The target was proteasome assembly chaperone 4 from Daphnia, possibly a single domain of it.

Target sequence: MSPIGIHQFSGKVLDKNVCFQALKLTDQLLLWIGMESDPSFKDFAVAMSTPYEKSPTTVKMLGDPSSLTSSTLASRLSKRCKKPVFVSFNISETNQELFTKIEERLLEEIMISPELF

Starting nanobody (VHH), numbered sequentially like the target: QVQLVESGGGLVQSGDSLRLSCTASGRGQMFLRLGWYRQAPGKRRELVADISFLDFTNYADSVKGRFTISRDNTKDTVYLQMNSLKPEDTAVYYCNARGLRSSDDYWGKGTQVTVSS

Predicted complex (target, then binder):
């Protein structure tokens, strides 16, 4: 049985300290993204890729239905990683610049240390 | 080394469409973001649109609703579909690729788009 991996990292993004927690399970990934000052869990979605569908199946499990960031990020990551991905994105409505920087920090970590995801 | 080859520019009339494409030479490296910038005579180079490794997109306000950026996952090619072109869109359009490191910022030679009244 493969061990559960926990990978925590952060980045200074437009004067904000954004924190990431990645929980690597046997064949799944859970990703929490939030502010160090507000470690809440308010939004949650899962996406799963199957060999029979081109796009991942996505389910919003918690949070405002009109907030799509967790669902979209889960879908995009699941498509790339070919495994189920859970995302909890807990940063209030962000502008394009802020989200772009958050995404870039996440992608940097994934590309540098893919084995931890 | 990374090379970016642009195509699709030209002279068109107001209201016409053009599709730009840019192919990145395969390096085995993943790019965090691919995009298009433009520079009109006497103006600074400005972002037109970009697309991340996870297919998140950004657009300049002046082109939202008219331009669409996309990419081909099976080829290292990024496209810019430019609809409803205006004389104000006249510029040299440059393909840009951003790698993992801040020094990994690559530019094409540019392709001229000219929109006549």
């Amino acid at each position: 049985m493969s061990p559960i991996g926990i990978h925590q990292f952060s980045g200074k993004v437009l004067d904000k300290n954004v924190c990431f927690q990645a929980l690597k399970l046997t064949d799944q990934l859970l990703l929490w993204i939030g502010m160090e000052s507000d470690p809440s869990f308010k939004d949650f979605a899962v996406a799963m890729s199957t060999p029979y569908e081109k796009s991942p199946t996505t389910v919003k499990m918690l949070g405002d239905p009109s907030s799509l960031t967790s669902s979209t990020l889960a879908s995009r990551l699941s498509k790339r990683c070919k495994k189920p991905v859970f995302v909890s994105f807990n940063i209030s409505e962000t502008n394009q610049e802020l989200f772009t920087k958050i995404e870039e920090r996440l992608l940097e970590e994934i590309m540098i240390s893919p084995e931890l995801f | 080394q990374v090379q970016l080859v642009e195509s699709g520019g030209g002279l068109v009339q107001s209201g016409d469409s053009l599709r730009l494409s840019c192919t990145a030479s395969g390096r085995g490296q993943m790019f965090l973001r691919l995009g298009w910038y433009r520079q009109a005579p006497g103006k600074r180079r400005e972002l037109v649109a970009d697309i991340s490794f996870l297919d998140f997109t950004n657009y300049a306000d002046s082109v939202k609703g008219r331009f669409t950026i996309s990419r081909d996952n099976t080829k290292d090619t990024v496209y810019l579909q430019m609809n409803s072109l205006k004389p104000e869109d006249t510029a040299v359009y440059y393909c840009n690729a951003r790698g993992l490191r801040s020094s990994d910022d690559y530019w094409g030679k540019g392709t001229q788009v000219t929109v006549s009244s």

All structures and outcomes described here were computed, and none was measured experimentally.

The first round introduced Phe53Tyr + Asn58Trp into the binder's CDR2. Phe53 had rested against target Arg80, Leu107 and Met111, with a backbone hydrogen bond to Arg80, while Asn58 had hydrogen-bonded to target Thr100. The variant was predicted to bind about as well as the starting design and was not kept. Tyr53 preserved the old contacts, and Trp58 traded the hydrogen bond for packing against target Gln96, perhaps an even exchange.

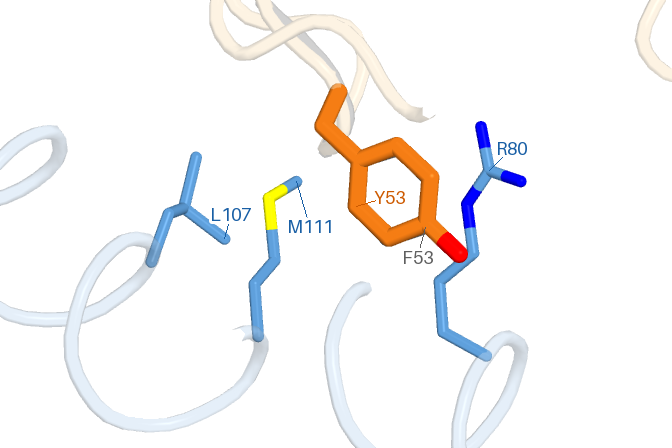
Phe53Tyr near target Arg80, Leu107 and Met111, with the old side chain in gray, the new one in orange and target residues in blue. The close-ups each come from a single predicted structure, whose polar contacts are dashed; some don't hold up in repeat predictions, and the text doesn't count them.

Arg33Ser, in CDR1, replaced a binder residue that formed salt bridges with target Glu103 and Glu104. Predicted affinity fell sharply, and no reliable binding mode emerged. A short, neutral serine presumably could not compensate these neighboring negative charges.

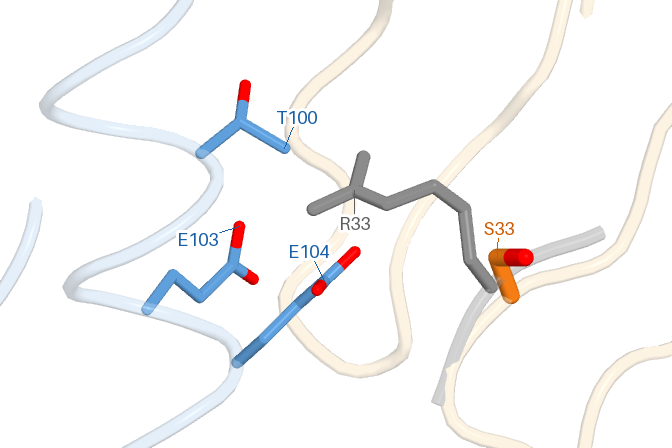
Arg33Ser with target Thr100, Glu103 and Glu104.

Phe31Leu + Leu32Trp altered two more CDR1 residues. Phe31 had only grazed target Met111, whereas Leu32 had packed against target Leu107, Glu108 and Met111. The pair was expected to weaken binding greatly. The binder could not be placed with confidence, and this round alone could not separate the two effects.

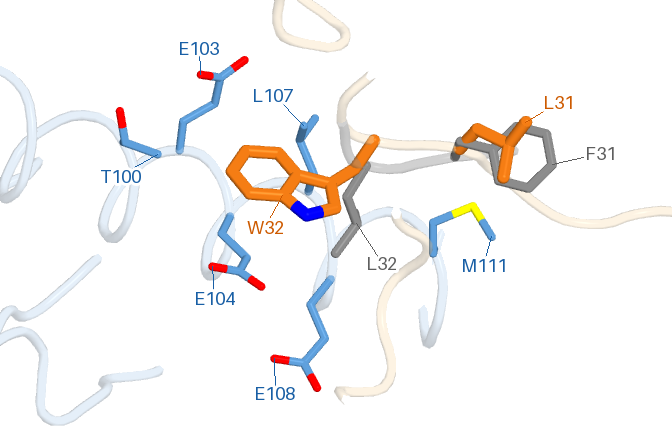
Phe31Leu + Leu32Trp with target Thr100, Glu103, Glu104, Leu107, Glu108 and Met111.

Ser52Thr added a methyl group to the CDR2 residue that hydrogen-bonded to target Glu103. In the model it appeared highly unfavorable to binding, leaving no dependable pose. Since threonine retains a hydroxyl, the likely difficulty was fitting its branched side chain.

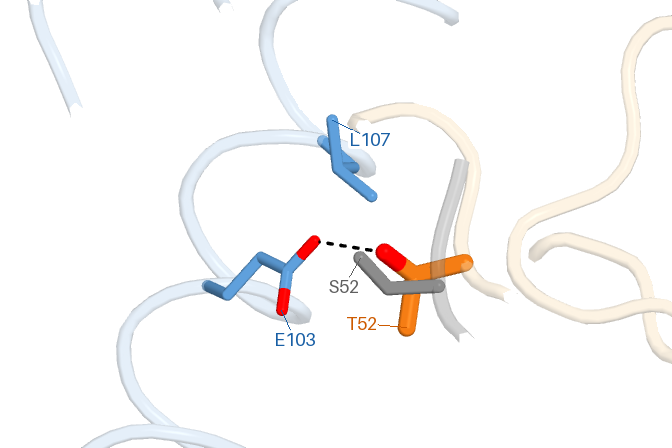
Ser52Thr beside target Glu103 and Leu107.

Leu32Trp was then made alone, again replacing the leucine that lay against target Leu107, Glu108 and Met111. The variant behaved computationally as a severely compromised binder with an uncertain placement. Tryptophan was thus sufficient to explain the earlier paired result, probably because its indole ring was too bulky for this site.

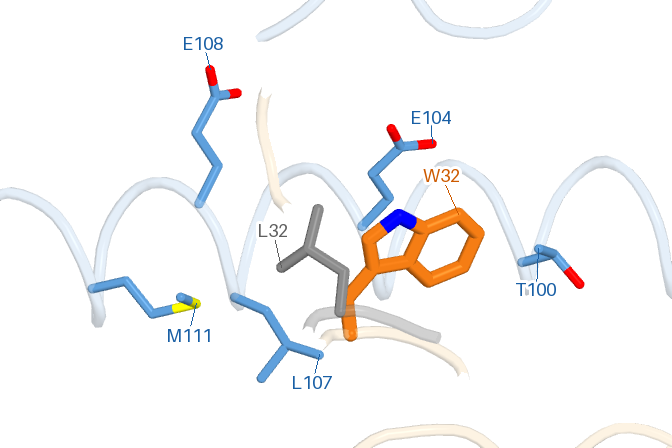
Leu32Trp with target Thr100, Glu104, Leu107, Glu108 and Met111.

Leu54Ala shortened a CDR2 side chain that packed against target Arg76, Leu77, Arg80 and Leu107, at a position whose backbone also hydrogen-bonded to Arg76. Predicted affinity was greatly reduced, and no convincing complex formed. A methyl group probably left too much space between the target's leucines and the aliphatic stems of its arginines.

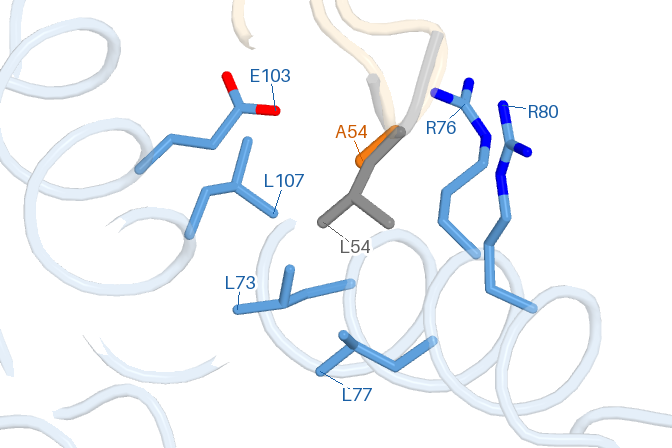
Leu54Ala, overlaid on the earlier pose, with target Leu73, Arg76, Leu77, Arg80, Glu103 and Leu107.

Arg33Phe + Ser52Met replaced both the binder's salt bridges to target Glu103 and Glu104 and its hydrogen bond to Glu103. The expected effect was much weaker binding, and the pose was unresolved. Two nonpolar side chains would have left the carboxylates without partners, although their separate contributions were unknown.

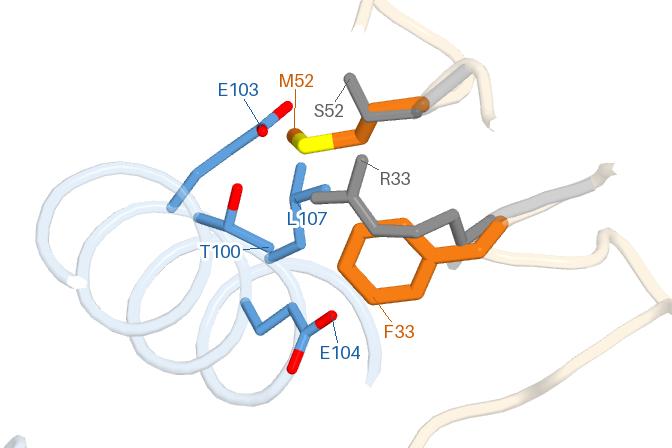
Arg33Phe + Ser52Met, overlaid on the earlier pose, with target Thr100, Glu103, Glu104 and Leu107.

Leu32Ile changed the branching of the binder side chain that met target Leu107, Glu108 and Met111. It appeared favorable to predicted binding, and the variant became the best design so far. Ile32 retained those contacts and also reached target Glu104, suggesting that the same volume fitted the helix better when branched nearer the backbone.

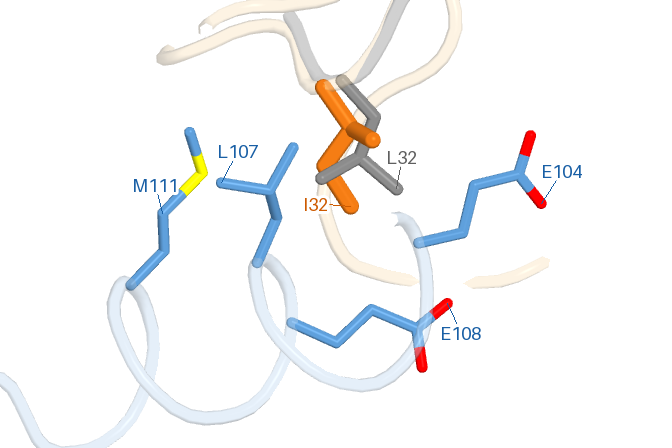
Leu32Ile against target Glu104, Leu107, Glu108 and Met111.

Leu54Pro, made in this Ile32 background, replaced the leucine lying among target Arg76, Leu77, Arg80 and Leu107. The variant was modelled as a far poorer binder and could not be positioned reliably. Proline probably filled the site incompletely, and may also have distorted the backbone that bonded to Arg76.

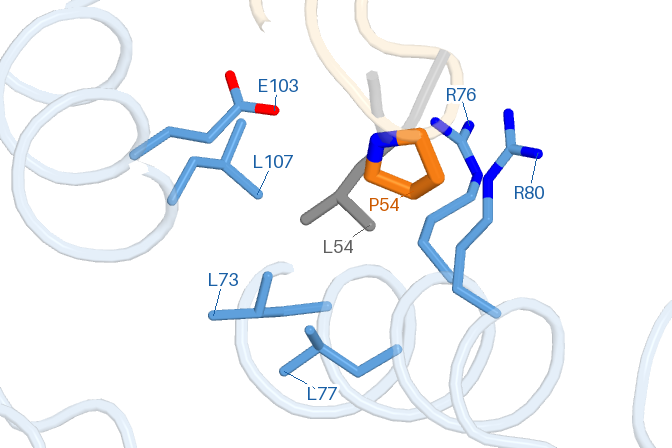
Leu54Pro, overlaid on the earlier pose, with target Leu73, Arg76, Leu77, Arg80, Glu103 and Leu107.

The next round combined Ile32Met + Asp55Gly. Binder Ile32 had contacted target Glu104, Leu107, Glu108 and Met111, and the backbone of Asp55 in CDR2 had hydrogen-bonded to target Arg76. Computed affinity dropped steeply, with no trustworthy pose. Both substitutions added flexibility, and either could have loosened the interface.

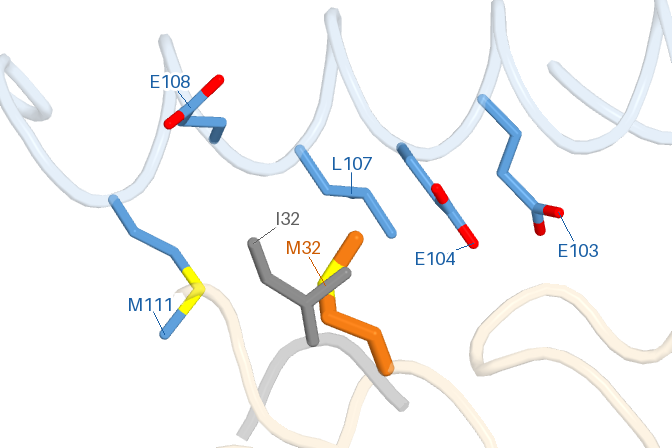
Ile32Met with target Glu103, Glu104, Leu107, Glu108 and Met111.

Phe56Asn exchanged a CDR2 aromatic ring that packed against target Thr72, Leu73, Arg76, Phe99 and Glu103. It was predicted to weaken binding greatly. Asn56 still touched Phe99 and Glu103 and gained a hydrogen bond to the latter, which binder Leu54 now also contacted. However, packing against Thr72, Leu73 and Arg76 disappeared, and a polar contact apparently could not replace that broad coverage.

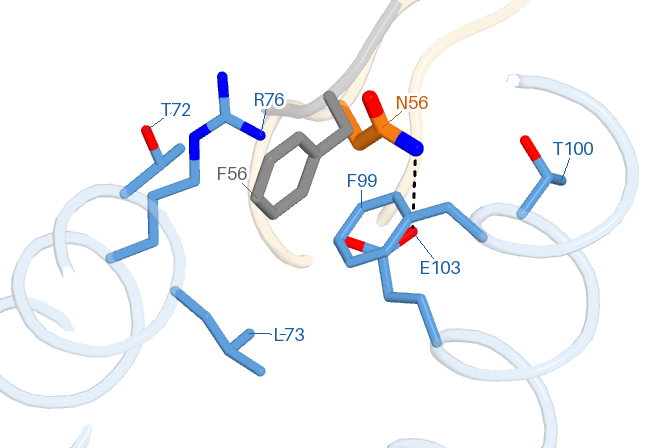
Phe56Asn with target Thr72, Leu73, Arg76, Phe99, Thr100 and Glu103.

Met30Asn + Phe53Ala affected CDR1 and CDR2 together. Met30 had packed against target Met111, and Phe53 against target Arg80, Leu107 and Met111, with its backbone bonded to Arg80. The pair seemed beneficial to modelled binding and was carried forward. Asn30 only brushed Met111, and Ala53 retained only the Leu107 contact. These reduced contacts did not explain the gain, and neither substitution could be credited separately.

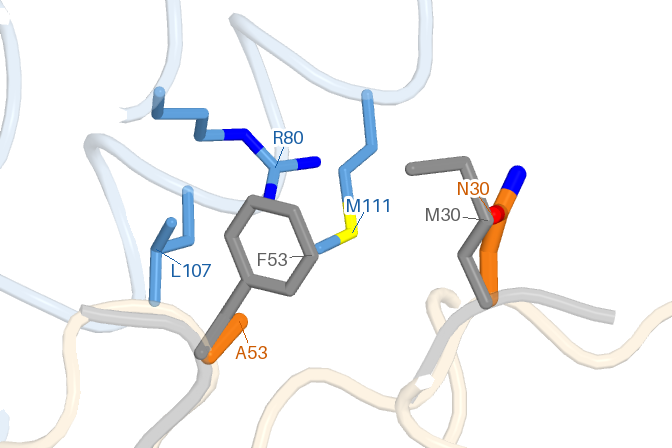
Met30Asn + Phe53Ala near target Arg80, Leu107 and Met111.

Ile32Asn + Arg33His was tested on the updated design, where binder Ile32 lay against target Glu104, Leu107 and Met111 and Arg33 paired with target Glu103 and Glu104. The variant behaved as a compromised binder in the prediction. It adopted a different pose, with Asn32 hydrogen-bonded to target Arg76 and Gln96 and His33 making no stable contact. Losing a hydrophobic contact and a positive charge together may have dislodged the original arrangement.

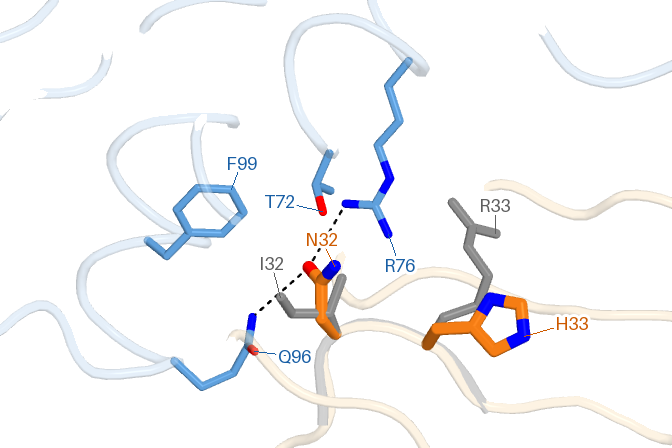
Ile32Asn + Arg33His, with the old binder overlaid on the new pose, near target Thr72, Arg76, Gln96 and Phe99.

Arg33Gln placed a fairly long but neutral side chain where the binder's arginine had bridged target Glu103 and Glu104. Predicted affinity was far below that of the best design so far. Gln33 found no consistent partner, and the binder also lost the hydrogen bond from Asn58 to target Thr100 and the salt bridge from Arg98 to target Glu108. Polarity alone seemed insufficient, implicating arginine's charge and reach.

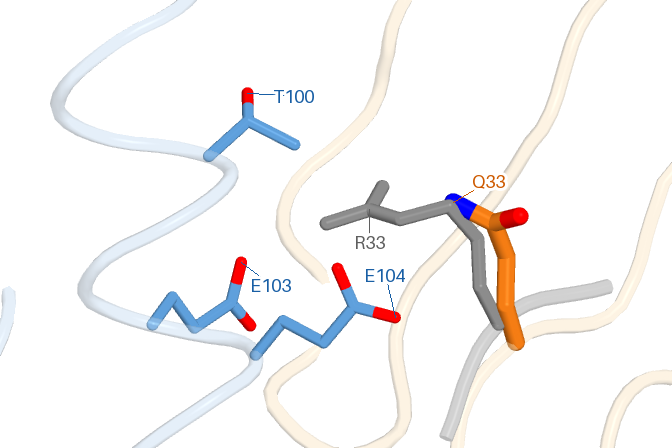
Arg33Gln with target Thr100, Glu103 and Glu104.

Leu100Pro changed a CDR3 residue that by this stage packed only against target Met111. It was expected to strengthen binding and was incorporated into the best design so far. Pro100 contacted target Glu108, Met111 and Ile112, recovering the coverage that leucine had provided in the starting design. Its rigid ring may have held the loop against this end of the helix.

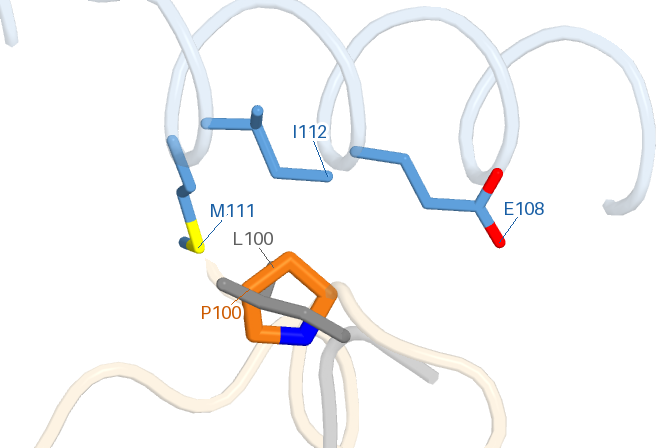
Leu100Pro against target Glu108, Met111 and Ile112.

Ser52Asn enlarged the binder's hydrogen-bonding partner for target Glu103. The model indicated that it was unfavorable to binding. Asn52 kept the bond and touched target Leu107, and binder Ile32 regained contact with target Glu108, but Arg33 lost its salt bridge to Glu103. As with threonine, the extra bulk probably crowded a site suited to serine.

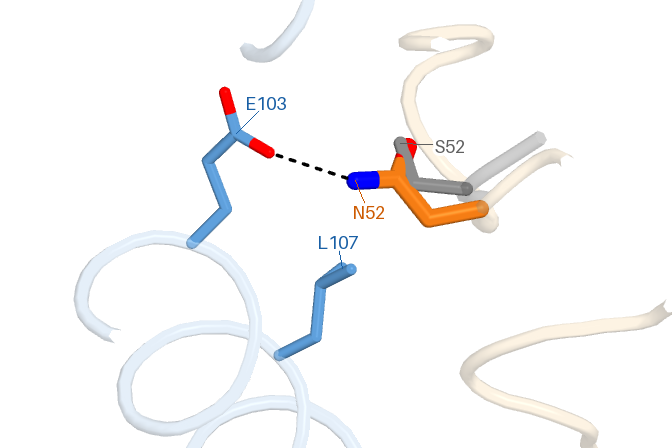
Ser52Asn beside target Glu103 and Leu107.

Leu54Trp enlarged the binder side chain enclosed by target Arg76, Leu77, Arg80 and Leu107. The variant was computed to be a much weaker binder, with no credible pose. Taken with the alanine and proline results, this suggested a site closely matched to leucine in size and shape.

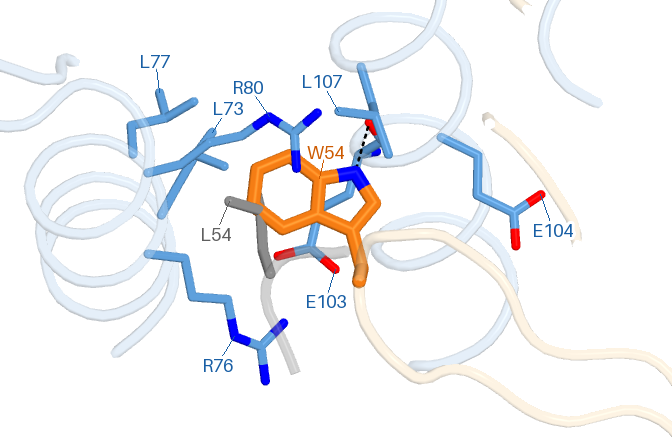
Leu54Trp with target Leu73, Arg76, Leu77, Arg80, Glu103, Glu104 and Leu107.

Asn30Met + Pro100Asn restored the original residue at binder position 30 and replaced the CDR3 proline. Asn30 had rested on target Met111, and Pro100 on target Glu108, Met111 and Ile112. Predicted affinity declined. Both new residues contacted Met111, but position 100 no longer reached Glu108 or Ile112. That loss was a plausible cause, although a contribution from Met30 could not be excluded.

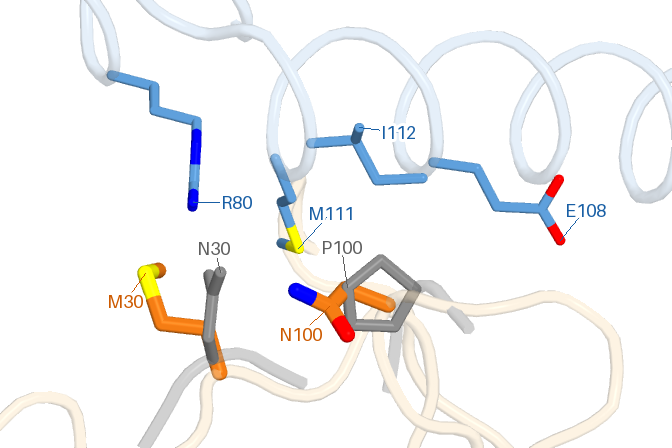
Asn30Met + Pro100Asn with target Arg80, Glu108, Met111 and Ile112.

The best design overall carried Met30Asn + Leu32Ile + Phe53Ala + Leu100Pro. Its interface was modelled with confidence, and it was predicted to bind far better than the starting nanobody.

Final sequence: QVQLVESGGGLVQSGDSLRLSCTASGRGQNFIRLGWYRQAPGKRRELVADISALDFTNYADSVKGRFTISRDNTKDTVYLQMNSLKPEDTAVYYCNARGPRSSDDYWGKGTQVTVSS

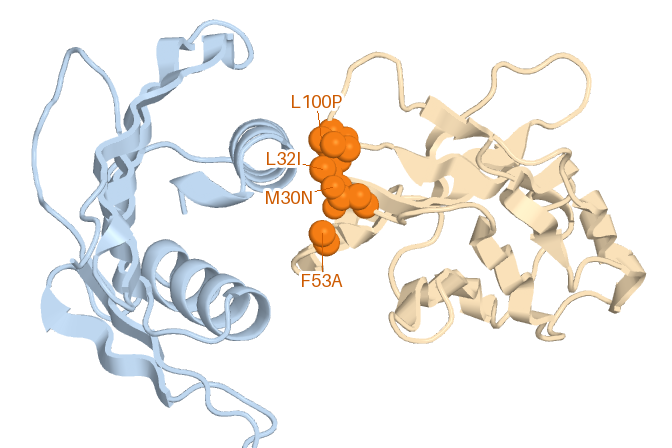
The final complex, with the target in pale blue, the binder in pale orange and side chains differing from the start as orange spheres.

On this helical surface, the predictions favored closely fitted nonpolar side chains alongside complementary charge. Binder Leu54 filled the site formed by target Arg76, Leu77, Arg80 and Leu107, and aromatic Phe56 covered the patch around target Leu73 and Phe99. Isoleucine at binder position 32 and proline at 100 suited the stretch from target Glu104 to Ile112. The target's Glu103 and Glu104 called for arginine at binder position 33, with a small serine at 52 bonding to Glu103. Further support came from binder Arg98 pairing with target Glu104 and Glu108, Asn58 bonding to target Gln96 and Thr100, and the backbone at 54 and 55 bonding to target Arg76. Smaller residues at binder positions 30 and 53 were favored as a pair. The predictions argued against removing the charge at 33, enlarging 52, placing tryptophan at 32 or 54, shortening 54 to alanine or proline, and trading the ring at 56 for a small polar group.